Designing a minibinder against a DUF370 domain-containing protein

A site that mixes exposed strand backbone, oily side chains and charges poses a chemical problem: a binder must cover the oily parts while replacing the hydrogen bonds that polar groups lose when water leaves. Here the site belongs to a DUF370 domain-containing protein from Clostridiaceae, and the binder has 70 residues, with three helices and a short strand.

Target sequence: MFLHLGENVAIPIKDIIGIFDIDSSMYGSDTAQFLRLAEEDGFVERITKEKPKSFVIAEVNKKSKIYLSQISSATLTKRSGIDYDL

Starting binder: SELEEAMAKIREFFAKKGLADENGKATFSERGLKIAAEAFREEEEAGEEVDDALEMLLRFLQKRQERAKQ

Folding the sequences together gives this model.
């Protein structure tokens, strides 16, 4: 089963590690700076040019990716059926 | 259980940083919880203090990816 993250990007739900709200889960500058560094290293895939609302961490074939999605974390969580909220 | 312990640790880290809220803005899969718990255990065994739970998790995932290349 796949989760649609926007545009033409969908990933297997079994490969999802976590779904995070960009605004409420990551208020410190340290996390934002870390995501910039991760993007420079090729771990980040921007799905849209719009401002993202969520990021999804996944490990597909032992390759880690961070997806920046315009779809809210609440919507992605509902669609995925993933149940371990903090 | 192991999952409950992992959730407790992750909640503690998020609460320590003031990032957790009532709506649960961070959601983990069962696989993701196990990976996060493994990462937290590795840091505890090394005796290191973790300042940012998300940064620690991402560094752990980078290490997993590098080991798989070898």
């Amino acid at each position: 089963m796949f989760l649609h993250l926007g545009e033409n990007v969908a990933i297997p739900i079994k490969d999802i590690i976590g779904i995070f709200d960009i605004d409420s889960s990551m208020y410190g500058s340290d996390t934002a700076q870390f995501l910039r560094l991760a993007e420079e290293d090729g771990f980040v895939e921007r799905i849209t040019k719009e401002k993202p609302k969520s990021f999804v961490i996944a490990e597909v074939n032992k390759k880690s990716k961070i997806y920046l999605s315009q779809i809210s974390s609440a919507t992605l969580t509902k669609r995925s059926g993933i149940d371990y909220d903090l | 259980s192991e999952l409950e312990e992992a959730m407790a640790k992750i909640r503690e880290f998020f609460a320590k940083k003031g990032l957790a809220d009532e709506n649960g803005k961070a959601t983990f899969s069962e696989r993701g919880l196990k990976i996060a718990a493994e990462a937290f255990r590795e840091e505890e065994e090394a005796g290191e203090e973790v300042d940012d739970a998300l940064e620690m998790l991402l560094r752990f995932l980078q290490k997993r990816q590098e080991r798989a290349k070898q």

All structures and binding outcomes here are computed from predicted interfaces, not measured. Each step makes replacements in the reference, the best binder so far, and is compared with it. Residues belong to the binder unless marked as the target's.

Step 1. What does L54->E do? L54, in the third helix, rests against target F20 and F55.

Result: It is predicted to diminish binding. E54 leaves both rings and lies against target F34 and D30. Losing hydrophobic contact while bringing two negative charges together probably explains the cost.

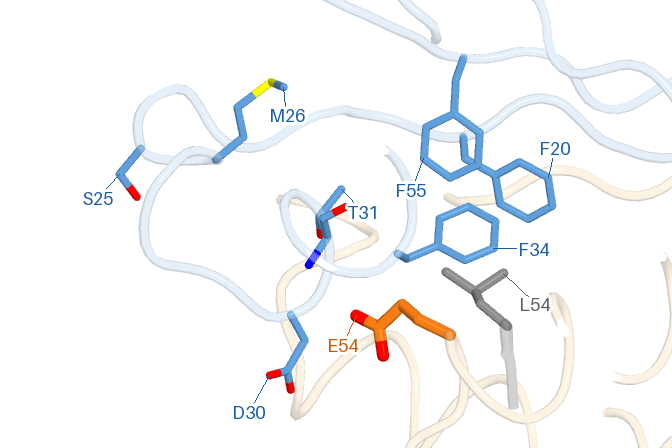
L54->E near target F20, D30, F34 and F55, with the old side chain gray, the new one orange and target residues blue. In every panel, a dashed line is a polar contact in that particular model; the discussion ignores those that don't recur across predictions.

Step 2. How does A26->K fare? This strand alanine touches target F20 and L86 and forms a backbone hydrogen bond with the latter.

Result: Predicted binding is about the same. Lysine keeps these contacts, suggesting that the position has room for a longer side chain.

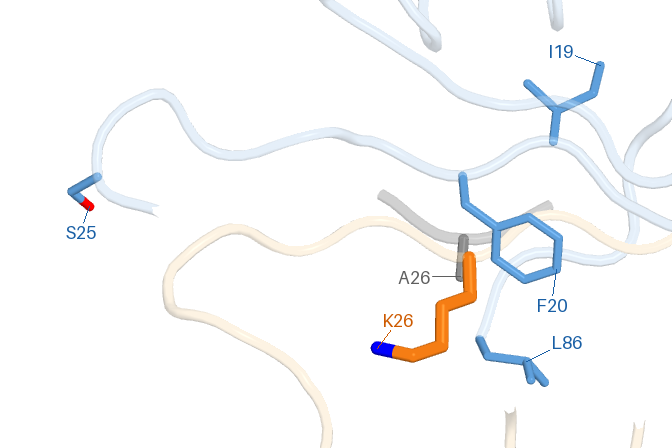
A26->K beside target F20 and L86.

Step 3. What follows from R11->H/F28->I? R11, in the first helix, touches target L86 and hydrogen-bonds to the backbone of target D85. On the strand, F28 contacts target F20 and L86 and pairs with the backbone of target Y84.

Result: The prediction hardly moves. H11 loses the hydrogen bond and I28 loses target F20, but both still touch target L86, and the backbone pairing survives. Neither lost contact seems essential.

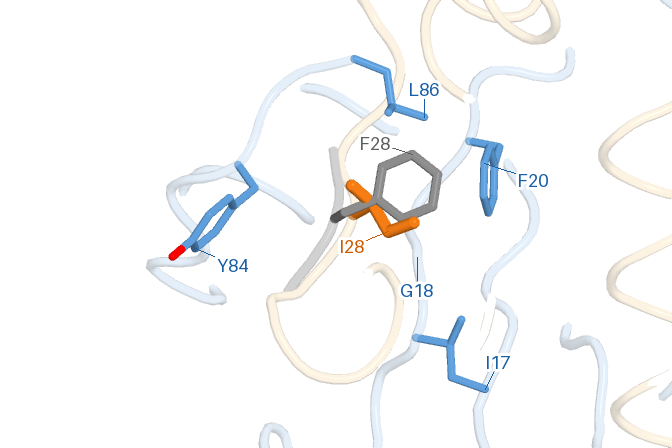
F28->I among target F20, Y84 and L86.

Step 4. What about L3->M/G24->V/F28->H/R64->H? L3 grazes target Y84, and loop residue G24 grazes target D85 and L86. F28 lies against target F20 and L86, while R64, in the third helix, forms a salt bridge with target E59.

Result: The set is predicted to diminish binding sharply, and no reliable bound arrangement emerges. A polar histidine may suit the oily surroundings of position 28 poorly, but the other replacements could equally be responsible.

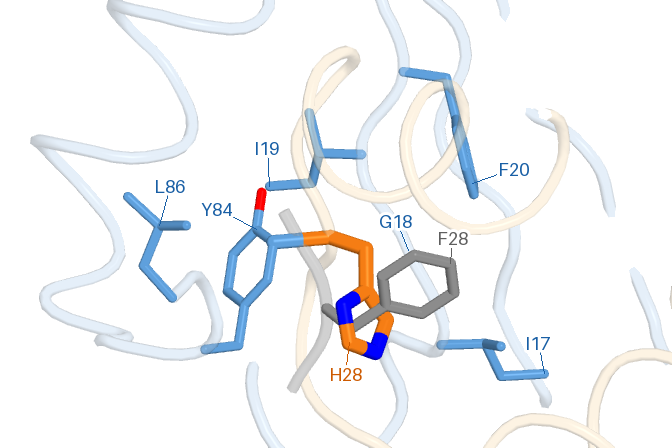
F28->H with target I17, F20, Y84 and L86.

Step 5. How does the interface respond to Q62->K? Q62, in the third helix, leans on target F43.

Result: This replacement is predicted to boost binding, and the variant becomes the reference. K62 keeps the ring contact and adds a salt bridge to target D41. Lysine probably fits because its carbon chain can lie along the ring while its charged tip reaches the acid. Elsewhere, D52 now sits near the similarly charged target D30.

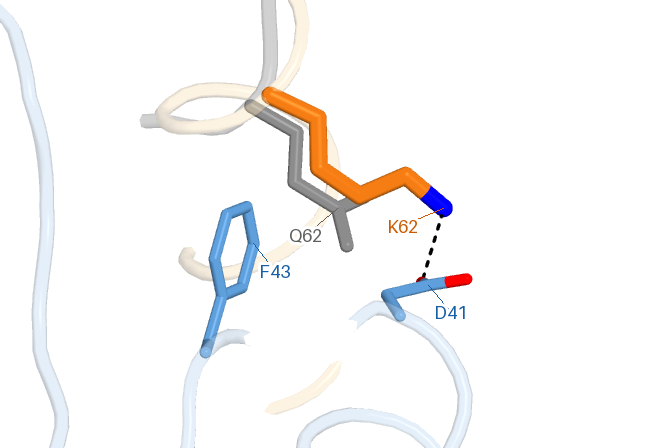
Q62->K beside target D41 and F43.

Step 6. What happens with G32->Q? This glycine in the second helix only brushes target I17.

Result: Predicted binding falls steeply, and the binder cannot be placed with confidence. Glycine may allow a close approach to the target strand that a glutamine side chain would obstruct.

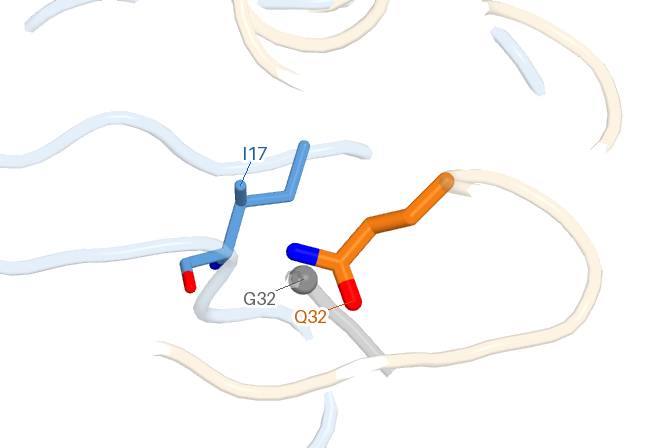
G32->Q near target I17, with the variant laid onto the earlier design's pose.

Step 7. Where does F14->H/L19->V/L54->M/K62->E lead? F14, in the first helix, touches target L86, and loop residue L19 skims target T31. L54 meets target F20, F34 and F55, and K62 pairs with target D41.

Result: Together they are predicted to diminish binding greatly, leaving no trustworthy model of the complex. Glutamate would face target D41 with the same charge, and histidine is a more polar neighbor for target L86. The individual effects cannot be separated.

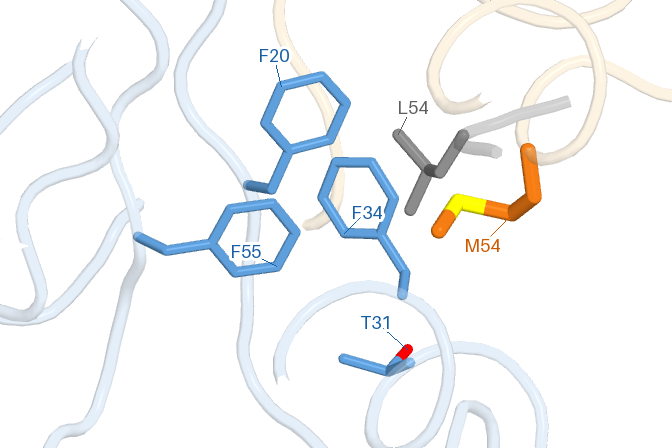
L54->M among target F20, T31, F34 and F55.

Step 8. What comes of A20->L/L57->A? A20, in a loop, contacts target L86, while L57, in the third helix, has only marginal contact with target I57.

Result: A large loss of binding is predicted. L20 still touches target L86 and A57 has no lasting partner, while R11 and E55 lose hydrogen bonds to target D85 and Q33, respectively. Crowding at position 20 or poorer support within the binder at 57 could have shifted the fit.

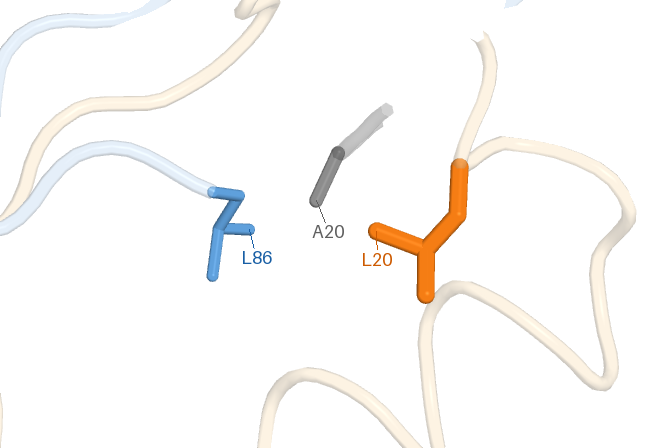
A20->L beside target L86, with the old binder laid onto the new pose.

Step 9. How does L19->V/F28->Y compare? L19 skims target T31, and F28 nestles against target I17, F20 and L86.

Result: The pair leaves predicted binding essentially unchanged. V19 makes no persistent contact. Y28 loses target I17 but retains the other two and its backbone bond to target Y84. Together with step 3, this suggests that position 28 accepts several large, mostly nonpolar side chains.

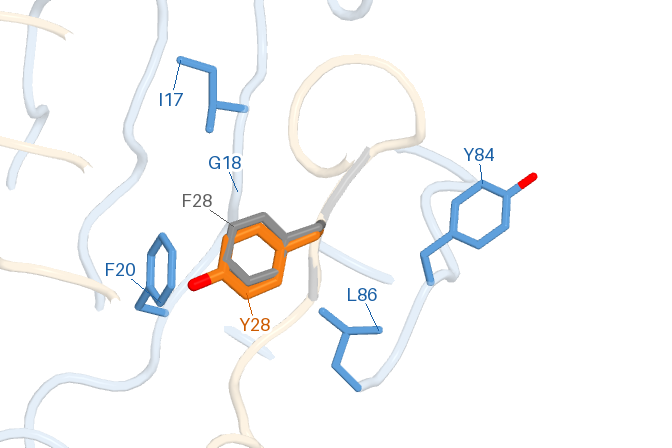
F28->Y with target I17, F20, Y84 and L86.

Step 10. What is the effect of I35->V? I35, in the second helix, sits against target I17.

Result: Removing this one carbon is predicted to diminish binding drastically, and no dependable pose is found. Valine may fall short of target I17 or leave a gap within the binder, though the contacts alone do not explain so large an effect.

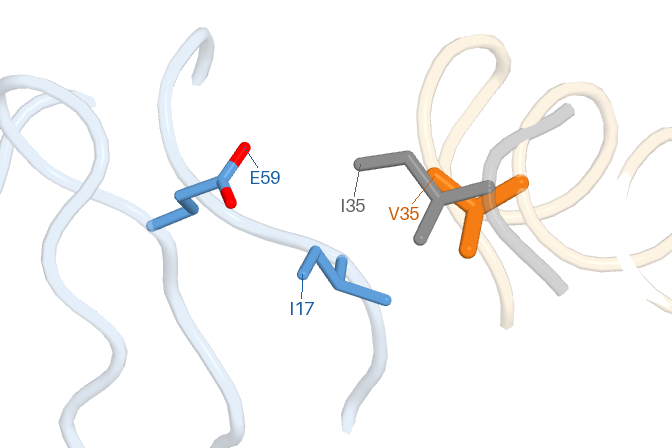
I35->V near target I17 and E59.

Step 11. What does A20->L/T27->H bring? A20 touches target L86. Strand residue T27 pairs with the backbone of target I19, contacts target T77 and I82, and hydrogen-bonds to target D85.

Result: Binding is predicted to drop heavily, with the binder's placement uncertain. Histidine may be too bulky for threonine's niche. A20->L also appears in step 8, making it a suspect, but it is never tested alone.

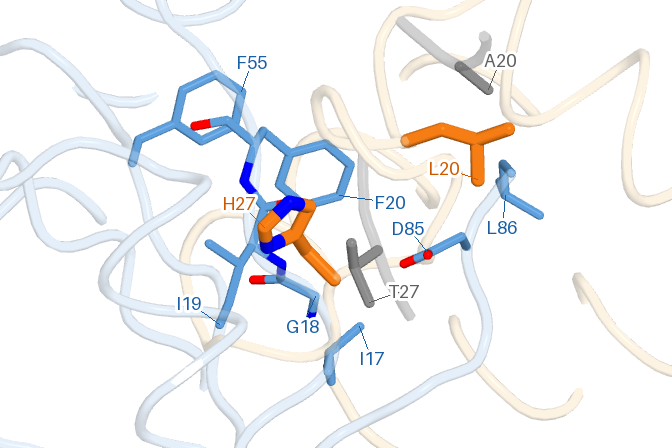
T27->H and A20->L near target I19, F20, D85 and L86, with the variant laid onto the earlier design's pose.

Step 12. How about E30->K/E48->L/D52->N/A53->P? E30, in the second helix, touches target Y84, and loop residue D52 lies against target D30. Neither E48, in a loop, nor A53, at the start of the third helix, engages the target consistently.

Result: The combination is predicted to boost binding and is carried forward as the reference. N52 hydrogen-bonds to the backbone of target D30, while the other new residues make no stable contact. Relief of charge repulsion is a plausible reason, and proline may help start the helix, but no replacement is isolated.

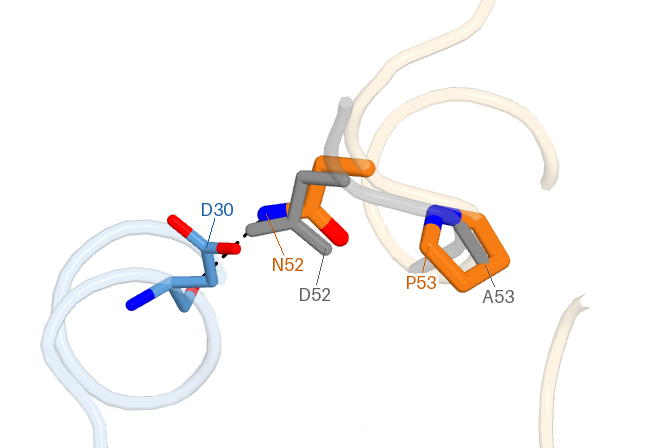
D52->N and A53->P near target D30.

Step 13. What changes with K25->R/L54->K? K25, just before the strand, touches target D21 and pairs with its backbone. L54 lies among target F20, F34 and F55.

Result: The pair is predicted to diminish binding. R25 keeps only the backbone bond, K54 loses target F20, and N52 loses its hydrogen bond. As in step 1, a charged side chain seems a poor match for this aromatic cluster, although R25 may contribute.

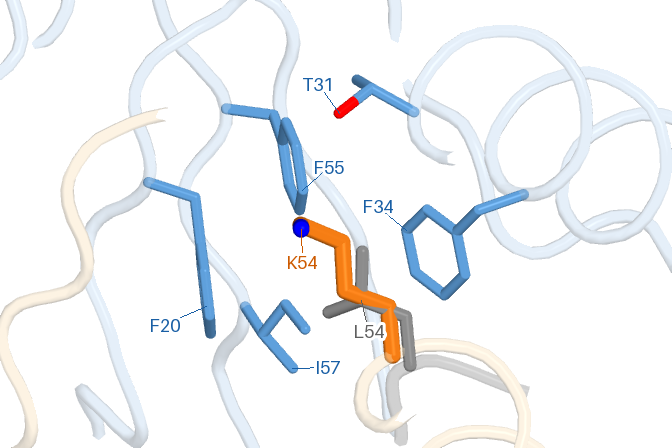
L54->K among target F20, F34 and F55.

Step 14. What happens with G24->T/T27->Q/N52->H/L54->S? The G24 backbone hydrogen-bonds to target S73, T27 to target T77, and N52 to the backbone of target D30. L54 occupies the aromatic cluster.

Result: Predicted binding is far weaker. All of those hydrogen bonds disappear, although Q27 still pairs with the backbone of target I19. Of the rings, S54 reaches only target F34. Polar and hydrophobic losses probably add up.

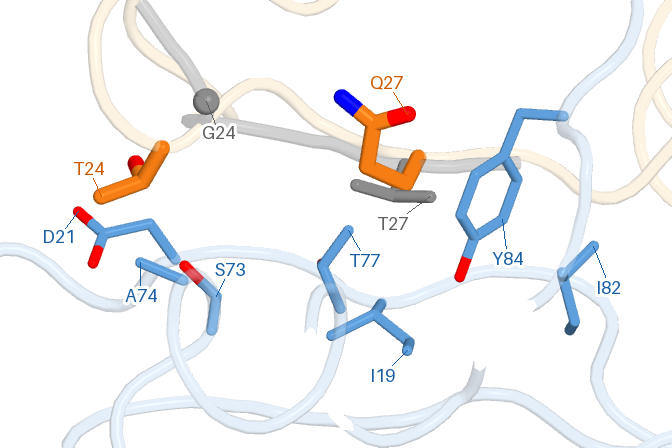
T27->Q and G24->T near target I19, S73, T77, I82 and Y84.

Step 15. How does S29->V/L58->F fare? Just after the strand, S29 hydrogen-bonds to the backbones of target I16 and I17. L58, in the third helix, contacts target F34, L37, A38 and F43.

Result: These replacements are predicted to diminish binding. V29 keeps the backbone pairing with target I17 but has no hydroxyl to offer target I16. F58 trades target L37 for target I66. Either the missing hydrogen bond or the bulkier ring could be responsible.

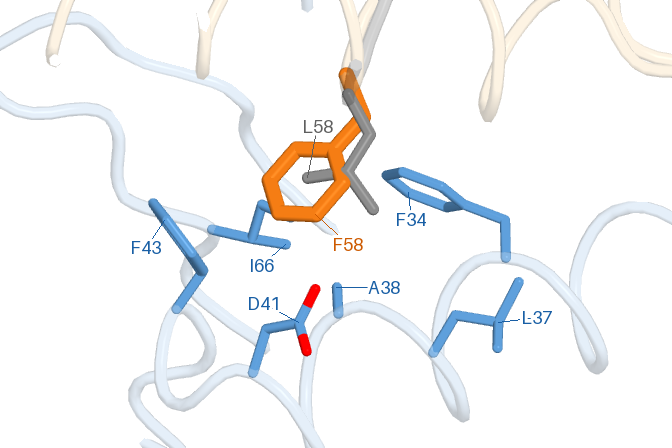
L58->F with target F34, L37, A38, F43 and I66.

Step 16. What does D21->M do? This loop aspartate has no regular partner on the target.

Result: No appreciable change in binding is predicted, and the reference stands. M21 merely brushes target L86, probably burying too little surface to matter.

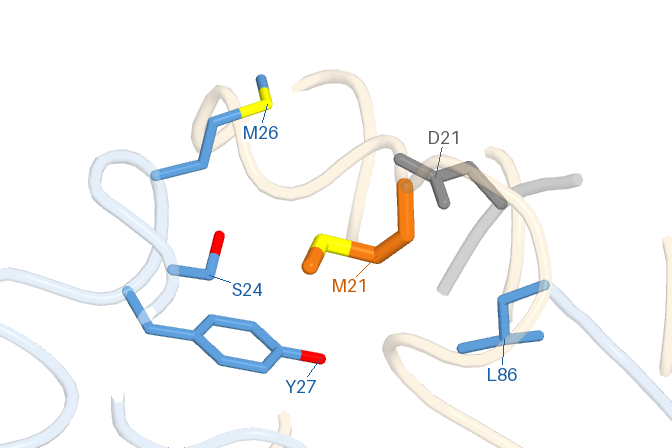
D21->M with target S24, M26, Y27 and L86.

Step 17. What follows from E44->I/K69->Q? These residues, in the second and third helices respectively, make no sustained contact with the target.

Result: The pair is predicted to boost binding and gives a new reference. Neither new residue engages the target, although R31 gains a hydrogen bond to the backbone of target E59. Any benefit is presumably indirect, and the contacts leave its cause unclear.

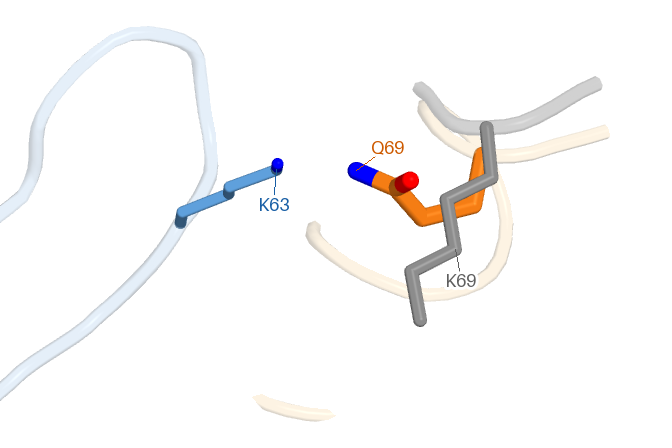
K69->Q near target K63.

Step 18. Where does Q65->N/A68->E lead? Late in the third helix, Q65 touches target K63 and hydrogen-bonds to the backbone of target S64, while A68 touches target K62.

Result: Predicted binding diminishes. These contacts persist, but E68 forms no salt bridge with the nearby lysine, R31 loses its new hydrogen bond, and R64 leaves target K62. The helix may have shifted, though the contacts give no firm explanation.

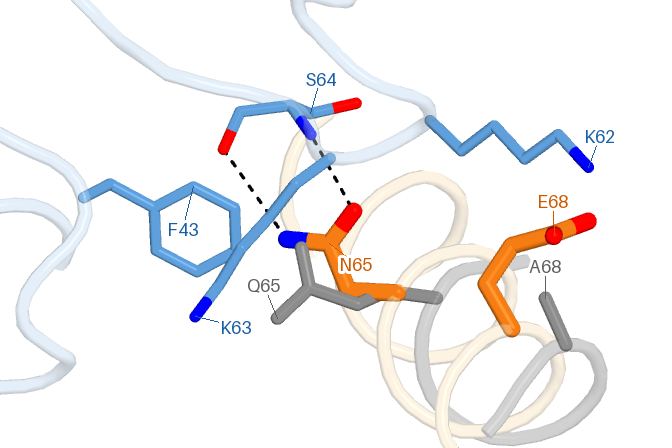
Q65->N and A68->E near target K62, K63 and S64.

Step 19. What comes of D21->E/L61->M/K62->L/A68->V? D21 grazes target L86, and L61, in the third helix, touches target I17. Binder K62 contacts target D41 and F43, while A68 meets the target's own K62.

Result: This set is predicted to diminish binding. M61 additionally reaches target I57 and E59, V68 keeps its contact, and E21 has none. L62 retains target F43 but gives up the salt bridge, a likely cost given step 5. R11, F14 and A20 also lose target L86.

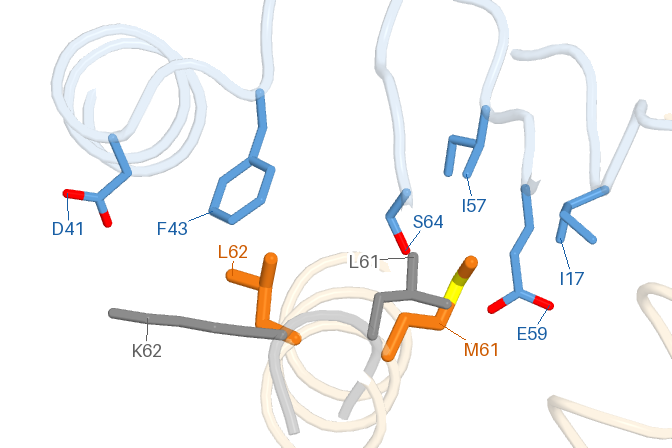
L61->M and K62->L with target I17, D41, F43, I57 and E59.

The best design overall comes from step 17 and carries E30->K/E44->I/E48->L/D52->N/A53->P/Q62->K/K69->Q. Its interface is modelled with confidence, and it is predicted to bind far better than the start.

Final binder: SELEEAMAKIREFFAKKGLADENGKATFSKRGLKIAAEAFREEIEAGLEVDNPLEMLLRFLKKRQERAQQ

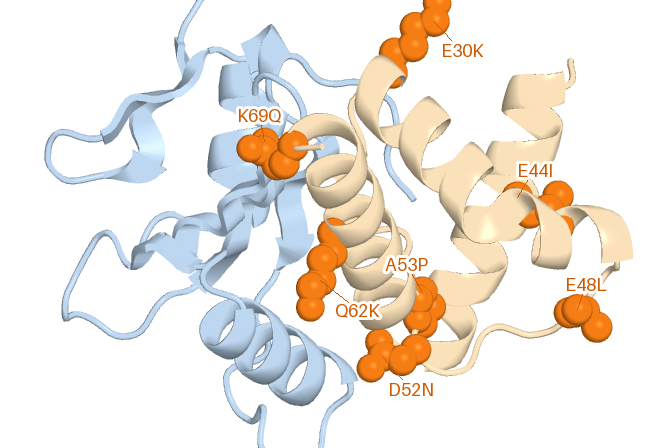
The whole final complex, with the target pale blue, the binder pale orange and side chains that differ from the start as orange spheres.

For this target, the predictions favor a binder whose residues 25 to 29 pair with the backbone of target I17, I19, D21, Y84 and L86. The small hydroxyl side chains of T27 and S29 add hydrogen bonds there, and position 28 suits a large, mostly nonpolar residue. M7, F14 and L33 cover the target's tail at Y84 and L86. Beside target I17, the models favor glycine at 32 and isoleucine at 35.

In the third helix, they favor leucine at 54 against target F20, F34 and F55, and lysine at 62 to span target F43 and D41. With less certainty, they favor leucine at 58, neutral asparagine at 52 and alanine at 20. The features to avoid are charge in the aromatic cluster, acids facing target D30 or D41, added bulk at 32 and a shorter side chain at 35.